Student: Which surface of the target does this nanobody cover? Here are the sequences.

Target, a bacterial mRNA interferase: MRRGEIRWADLDPGRGAESNKRRPAVIVSNDGANTTAARLGRGVITVVPVTSNIDRVYPFQVLLPSATTGLAHDSKAQAEQVRSIAGERVGSLIGTVTGVQLAALDEALRLHLAL

Starting nanobody: QVQLVESGGGLVQAGGSLRLSCAASGRTFLLQVMGWFRQAPGKEREIVGAIIAVGGSTYYADSVRGRVTISRDYAQNTVYLQMNSLKPEDTAVYYCAASYVYRRGRGYLPDKYTYWGQGTQVTVSS

Folding the sequences together gives this model.
Amino acid sequence: MRRGEIRWADLDPGRGAESNKRRPAVIVSNDGANTTAARLGRGVITVVPVTSNIDRVYPFQVLLPSATTGLAHDSKAQAEQVRSIAGERVGSLIGTVTGVQLAALDEALRLHLAL
Amino acid sequence: QVQLVESGGGLVQAGGSLRLSCAASGRTFLLQVMGWFRQAPGKEREIVGAIIAVGGSTYYADSVRGRVTISRDYAQNTVYLQMNSLKPEDTAVYYCAASYVYRRGRGYLPDKYTYWGQGTQVTVSS
């Protein structure tokens, strides 16, 4: 798995009768960390969740059209919801953001994190 | 801060074509949407079309659908409006506009755009 890949991710643990919530997510951790987590079968991967709710898209979010990303619906990456998850929670590949989309996501993260 | 500068306006005969350019500068990588508006004398400013800044999805007003194309050059930070089959009623000042916020289904409203160019005159003679 590589930075800029869109993968299914288990972002919420299930509770009792609740089903597990799988959402698309963009991998944003560096590839050194990604390679280590994949090789060891453990560790953490940093992701930006993706939602198909694109009613509003703010500067700390990036629109991800289905036609260029392999997503089922036009979606957005929510950089304000960046999070670390266990590498085991990272699932199958959906697609990869374009270079322009990844650059926009980098700037969304910088904006939100005040870097 | 984003600055928008339109160019390419002028006089053209009915049935002709014209390509407008909008050069964007400043913090352009945060823009979510760019659009083209026009204002004829005595009328309110109206949408011509808009483009999603990343991924390139487009919207066009019904009055111009099939006759215009919006495209973007990411390397030059420039948005184009290609207009074909021009009619005298297309005579207007054309404005480039941009926003940091995309609102689905609301991109036709001028008040959803924060940054505006100074406009370029397009005149279509019969």

Tutor: With each chain numbered sequentially, the nanobody's CDR3 lies along a target loop spanning I54 to P59. CDR2 meets the target's strand residue L63 and helical Q101, while CDR1 reaches both the loop and the target's helical E107 and L111. All structures and binding effects here are computed estimates that experiments would have to confirm.

Student: The starting nanobody is our working design. In the first trial, does L30->Y/Y100->F/R104->T bind better or worse?

Tutor: Worse; predicted binding drops. Originally, binder L30 rests against target E107 and L111, binder Y100 against target P59, and binder R104 against target I54 and D55. The variant has no reliable pose, and no single mutation can be blamed.

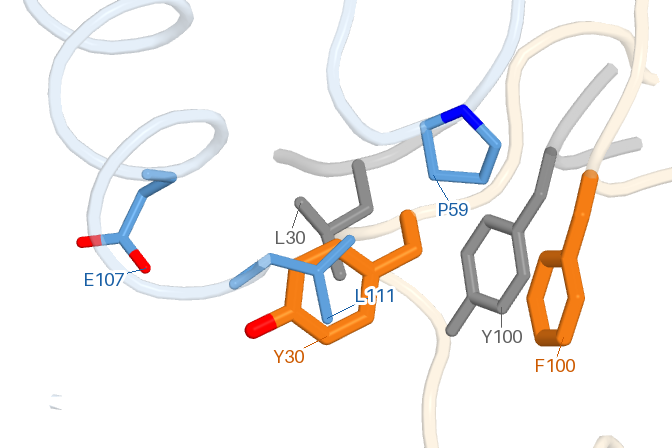
L30->Y and Y100->F near target P59, E107 and L111, with old side chains gray, new ones orange and target residues blue. Here and below, any dashes link polar atoms that lie close in one sampled model; the description keeps to bonds found in a majority of the models.

Student: Does Y102->L count as a gain of binding?

Tutor: No, it is predicted to lose binding. This CDR3 tyrosine touches target V57 and shares a backbone hydrogen bond with it. Leucine leaves the pose uncertain, perhaps because it lacks the ring's broad surface.

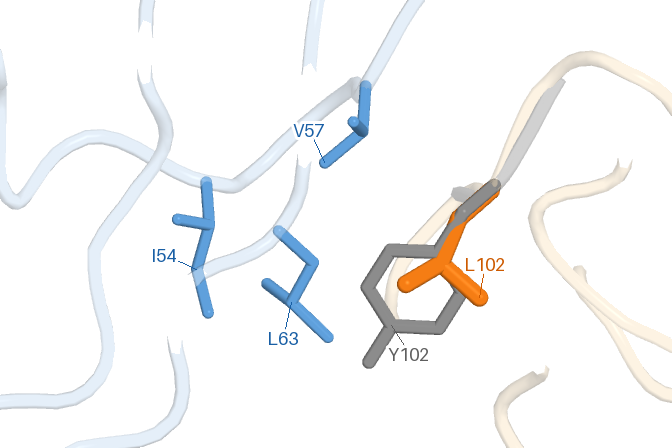
Y102->L with target I54, V57 and L63.

Student: Is I52->T/V54->S/R104->W a good or bad idea?

Tutor: Bad; expected binding falls. In CDR2, I52 contacts target L63 and V54 contacts target Q101. Both become smaller and polar while position 104 gains a bulky ring. Without a dependable pose, their effects cannot be separated.

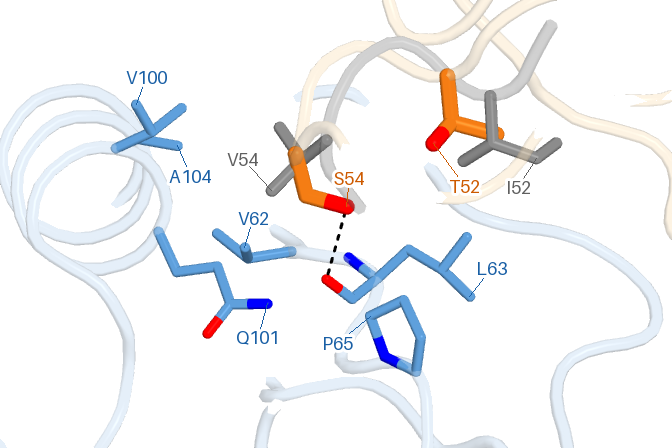
I52->T and V54->S near target L63, V100 and Q101.

Student: Is Y102->D likely to gain or lose affinity?

Tutor: It is predicted to lose it, with no clear placement on the target. A short, charged aspartate is plausibly a poor substitute for a ring against the target's hydrophobic V57.

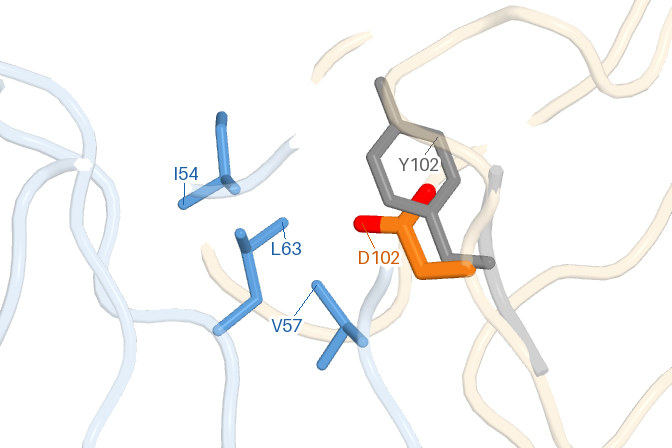
Y102->D laid onto the earlier design's pose, with target I54, V57 and L63.

Student: True or false: I52->F/G55->V/Y100->F binds about as well as the working design?

Tutor: False; the prediction is worse. Binder G55 only grazes target P65 and Q101. Enlarging it and neighboring I52 might crowd CDR2, but position 100 also loses its hydroxyl, and the pose is too uncertain to tell.

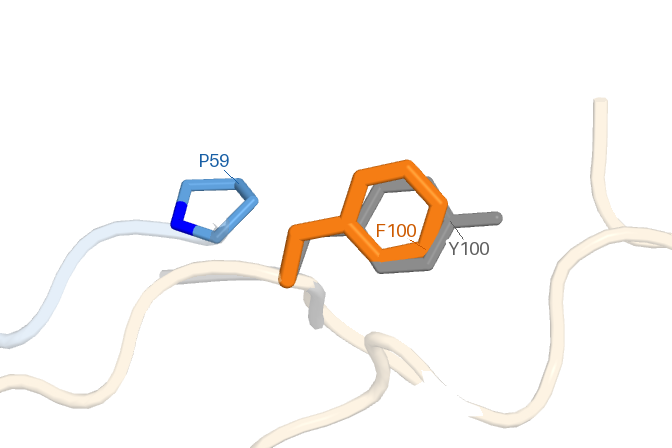
Y100->F beside target P59.

Student: Would Q32->S/V54->I/G55->L bind better or worse?

Tutor: Worse, by the prediction. Q32 in CDR1 touches target V57 and hydrogen-bonds to the target backbone at Y58 and Q61. Serine may be too short for that, though the added CDR2 bulk could also matter. No convincing pose emerges.

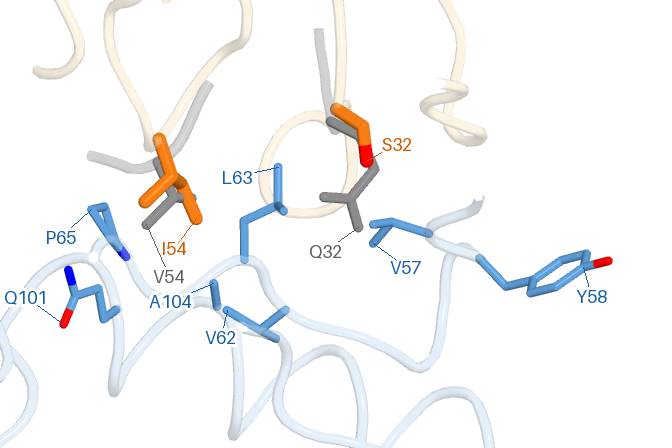
Q32->S and V54->I near target V57, Y58, L63 and Q101.

Student: Is R104->I a gain-of-binding mutation?

Tutor: No, computed binding declines and the pose becomes unreliable. Binder R104 lies along target I54 and D55, making a backbone hydrogen bond to D55. Isoleucine keeps its backbone groups, so arginine's reach or positive charge probably matters beside that acidic residue.

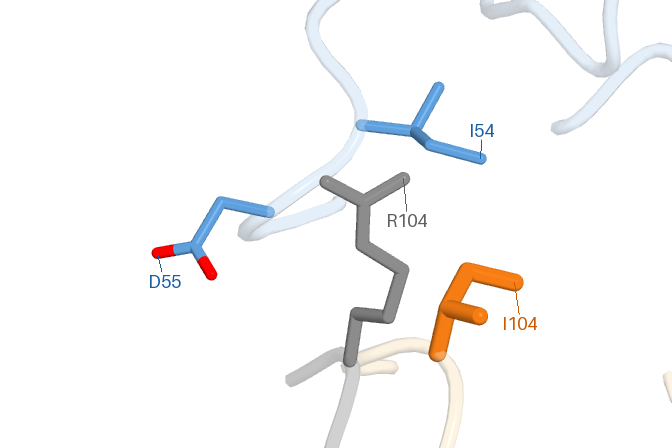
R104->I with target I54 and D55.

Student: Good idea or bad: Y102->V?

Tutor: Bad; predicted binding drops, again without a trustworthy pose. Valine, like leucine, is hydrophobic, so that property alone seems insufficient against target V57.

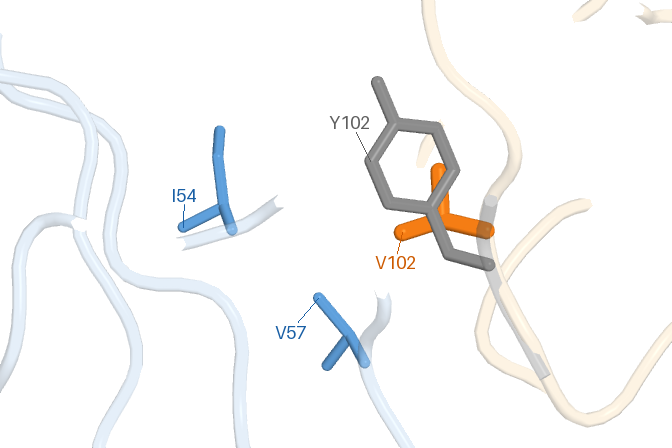
Y102->V laid onto the earlier design's pose, with target I54 and V57.

Student: Should L30->I gain or lose affinity?

Tutor: It is expected to lose affinity, and its placement is uncertain. Isoleucine matches leucine's size but branches nearer the backbone, so the fit against target E107 and L111 may depend on shape.

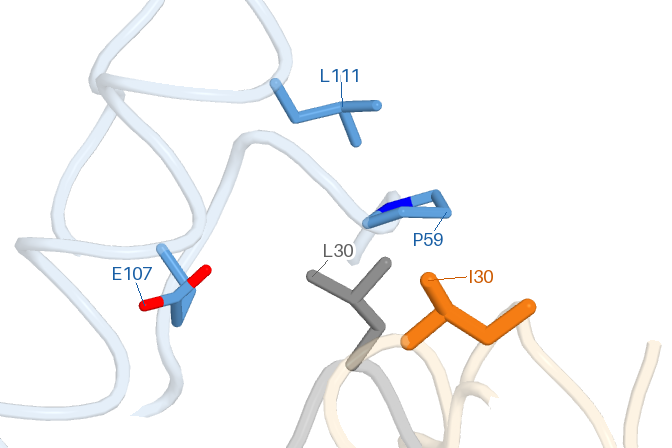
L30->I with target P59, E107 and L111.

Student: True or false: F29->L/Y102->W binds about as well as the working design?

Tutor: False; it is predicted to bind far better. In CDR1, L29 keeps phenylalanine's contact with target E107 and adds target A103. W102 retains the contact and backbone bond with target V57 and also reaches target I54, while binder L30 picks up target P59. A larger ring plausibly covers this hydrophobic patch better, although the two mutations share the credit. Both enter the working design.

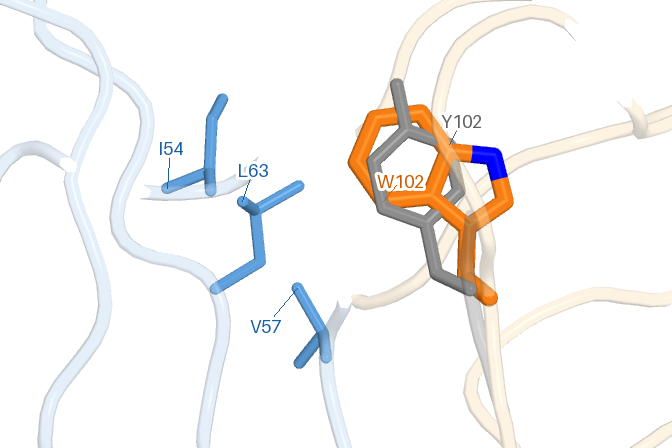
Y102->W with target I54, V57 and L63.

Student: From there, is L29->K/A53->P better or worse?

Tutor: Worse; modelled binding falls. K29 still touches target E107 but loses A103, and forms no salt bridge despite the opposite charges. In CDR2, proline gives up alanine's contact with target L63. Binder R104 gains contact with target I54, apparently too little to compensate.

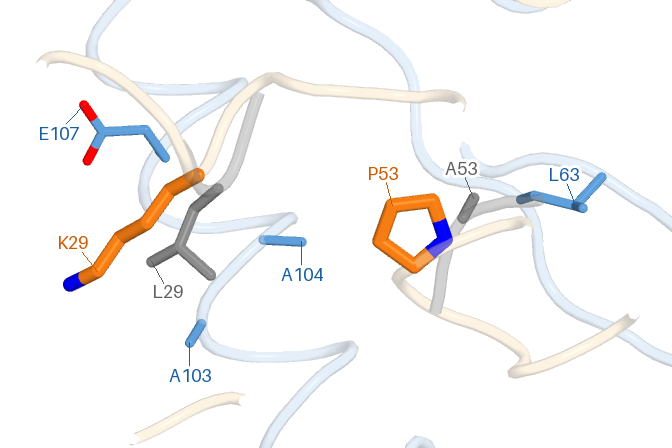
L29->K and A53->P with target L63, A103, A104 and E107.

Student: Does V54->A gain binding?

Tutor: Yes, a gain is predicted. Valine touches target V100 and Q101. Alanine lets go of V100 but stays against Q101 and adds a hydrogen bond to it through the binder's backbone. The smaller side chain may let CDR2 settle closer. The working design now carries A54.

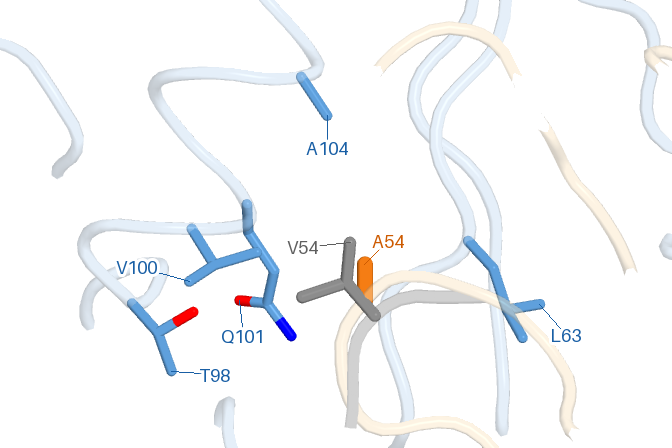
V54->A near target L63, V100 and Q101.

Student: Is L29->I a good or bad idea?

Tutor: Neither; predicted binding holds steady. Isoleucine keeps the contact with target E107 and trades target A103 for A104, seemingly an even exchange between neighboring alanines. L29 stays.

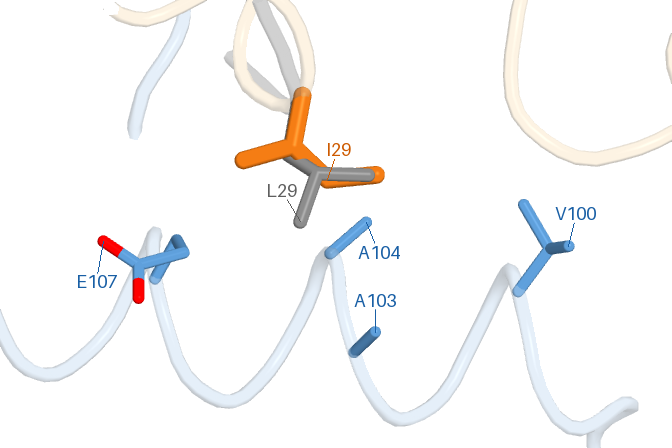
L29->I with target A103, A104 and E107.

Student: Is I52->L/Y100->M/R103->E likely to gain or lose affinity?

Tutor: Likely to gain, by the prediction. L52 and M100 keep their predecessors' contacts with target L63 and P59. Binder R103 sits near the like charge of target R56, whereas E103 forms a salt bridge with it. Binder V101 shifts from target Y58 to R56 and P59, while binder L30 and Q32 lose side-chain packing on target P59 and Y58, respectively. Turning repulsion into attraction is the most natural explanation, but no trial isolates it. All three join the working design.

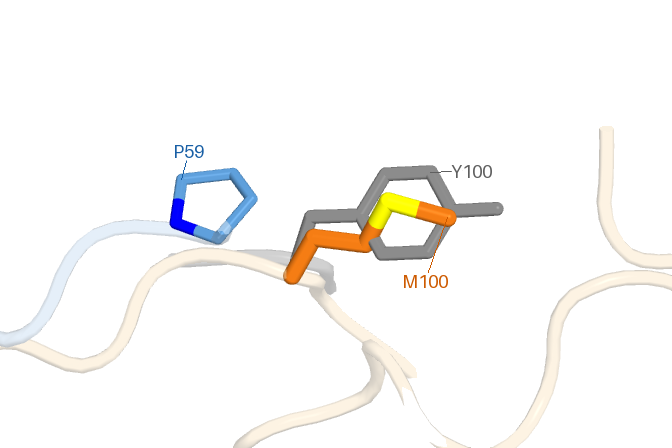
Y100->M beside target P59.

Student: True or false: Q32->W/R104->S binds about as well as that design?

Tutor: False; it is predicted to bind far worse, with no credible pose. Tryptophan cannot reproduce glutamine's amide hydrogen bonding to the target backbone at Y58 and Q61. Serine cannot make the salt bridge that binder R104 now has with target D55. Either loss could be responsible.

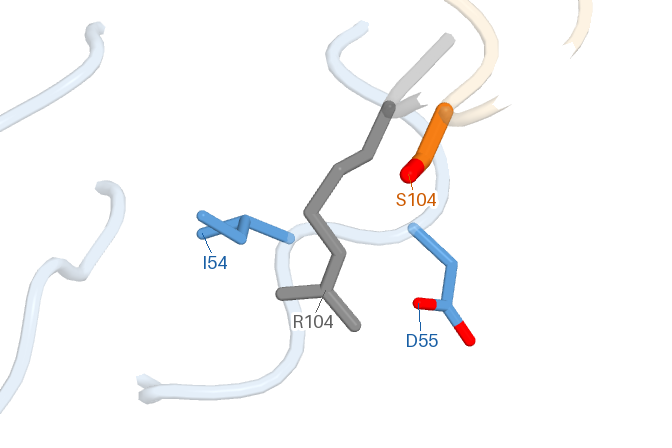
R104->S with target I54 and D55.

Student: Would L52->Y bind better or worse?

Tutor: Worse; expected binding drops. Leucine sits against target L63, whereas tyrosine hardly reaches it despite being larger. The rigid ring may fit this spot poorly.

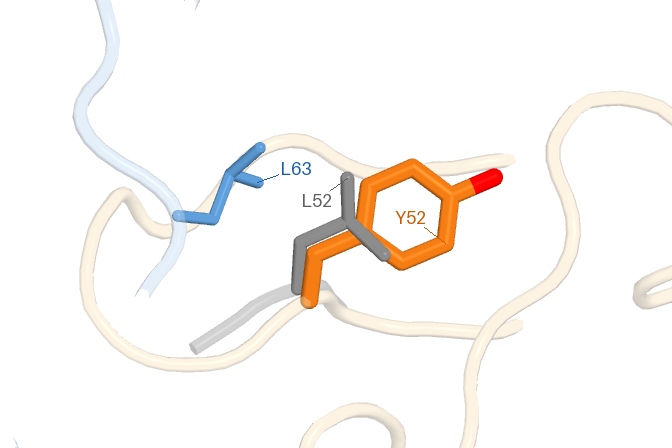
L52->Y beside target L63.

Student: Is L52->F a gain-of-binding mutation?

Tutor: No, it is predicted to lose binding. Phenylalanine also only brushes target L63, suggesting that the ring, rather than tyrosine's hydroxyl, is the difficulty. L52 stays.

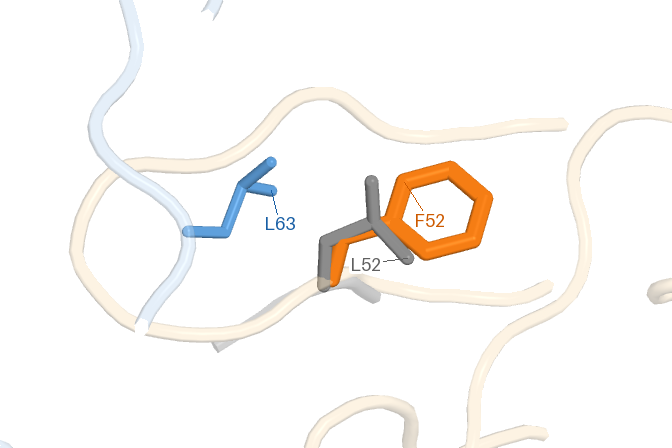
L52->F beside target L63.

Student: Which design comes out best overall?

Tutor: The one carrying F29->L/I52->L/V54->A/Y100->M/Y102->W/R103->E. It has a confidently modelled interface and is predicted to bind far better than the start.

Its sequence: QVQLVESGGGLVQAGGSLRLSCAASGRTLLLQVMGWFRQAPGKEREIVGAILAAGGSTYYADSVRGRVTISRDYAQNTVYLQMNSLKPEDTAVYYCAASMVWERGRGYLPDKYTYWGQGTQVTVSS

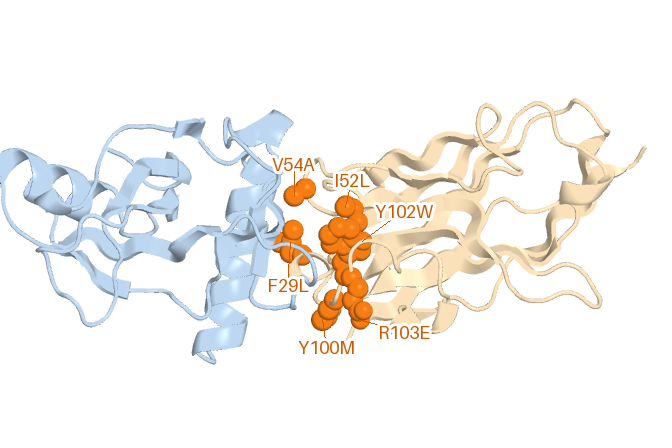
The final complex, with the target pale blue, the binder pale orange and side chains that differ from the start as orange spheres.

Student: What does this target want from a binder?

Tutor: The predictions favor a CDR3 that makes backbone hydrogen bonds to target D55 and V57 and complements the loop's charges, with binder E103 facing target R56 and binder R104 facing target D55. Position 102 appears to need a large aromatic, with tryptophan covering target I54, V57 and L63. Binder M100 and V101 lie against target P59, and binder Q32 bonds to the loop region's backbone.

Around that, they favor an aliphatic residue at binder position 52 against target L63, a small alanine at 54 beside target Q101, leucine or isoleucine at 29, and leucine at 30 against target E107 and L111. Binder R27 also pairs with target E107, and framework Y74 touches target V100, though no trial tests either.

They argue against rings at 52, small or nonaromatic residues at 102, and isoleucine at 30 or 104. Replacing Q32 or enlarging G55 also looks risky, though that evidence comes only from combined mutations.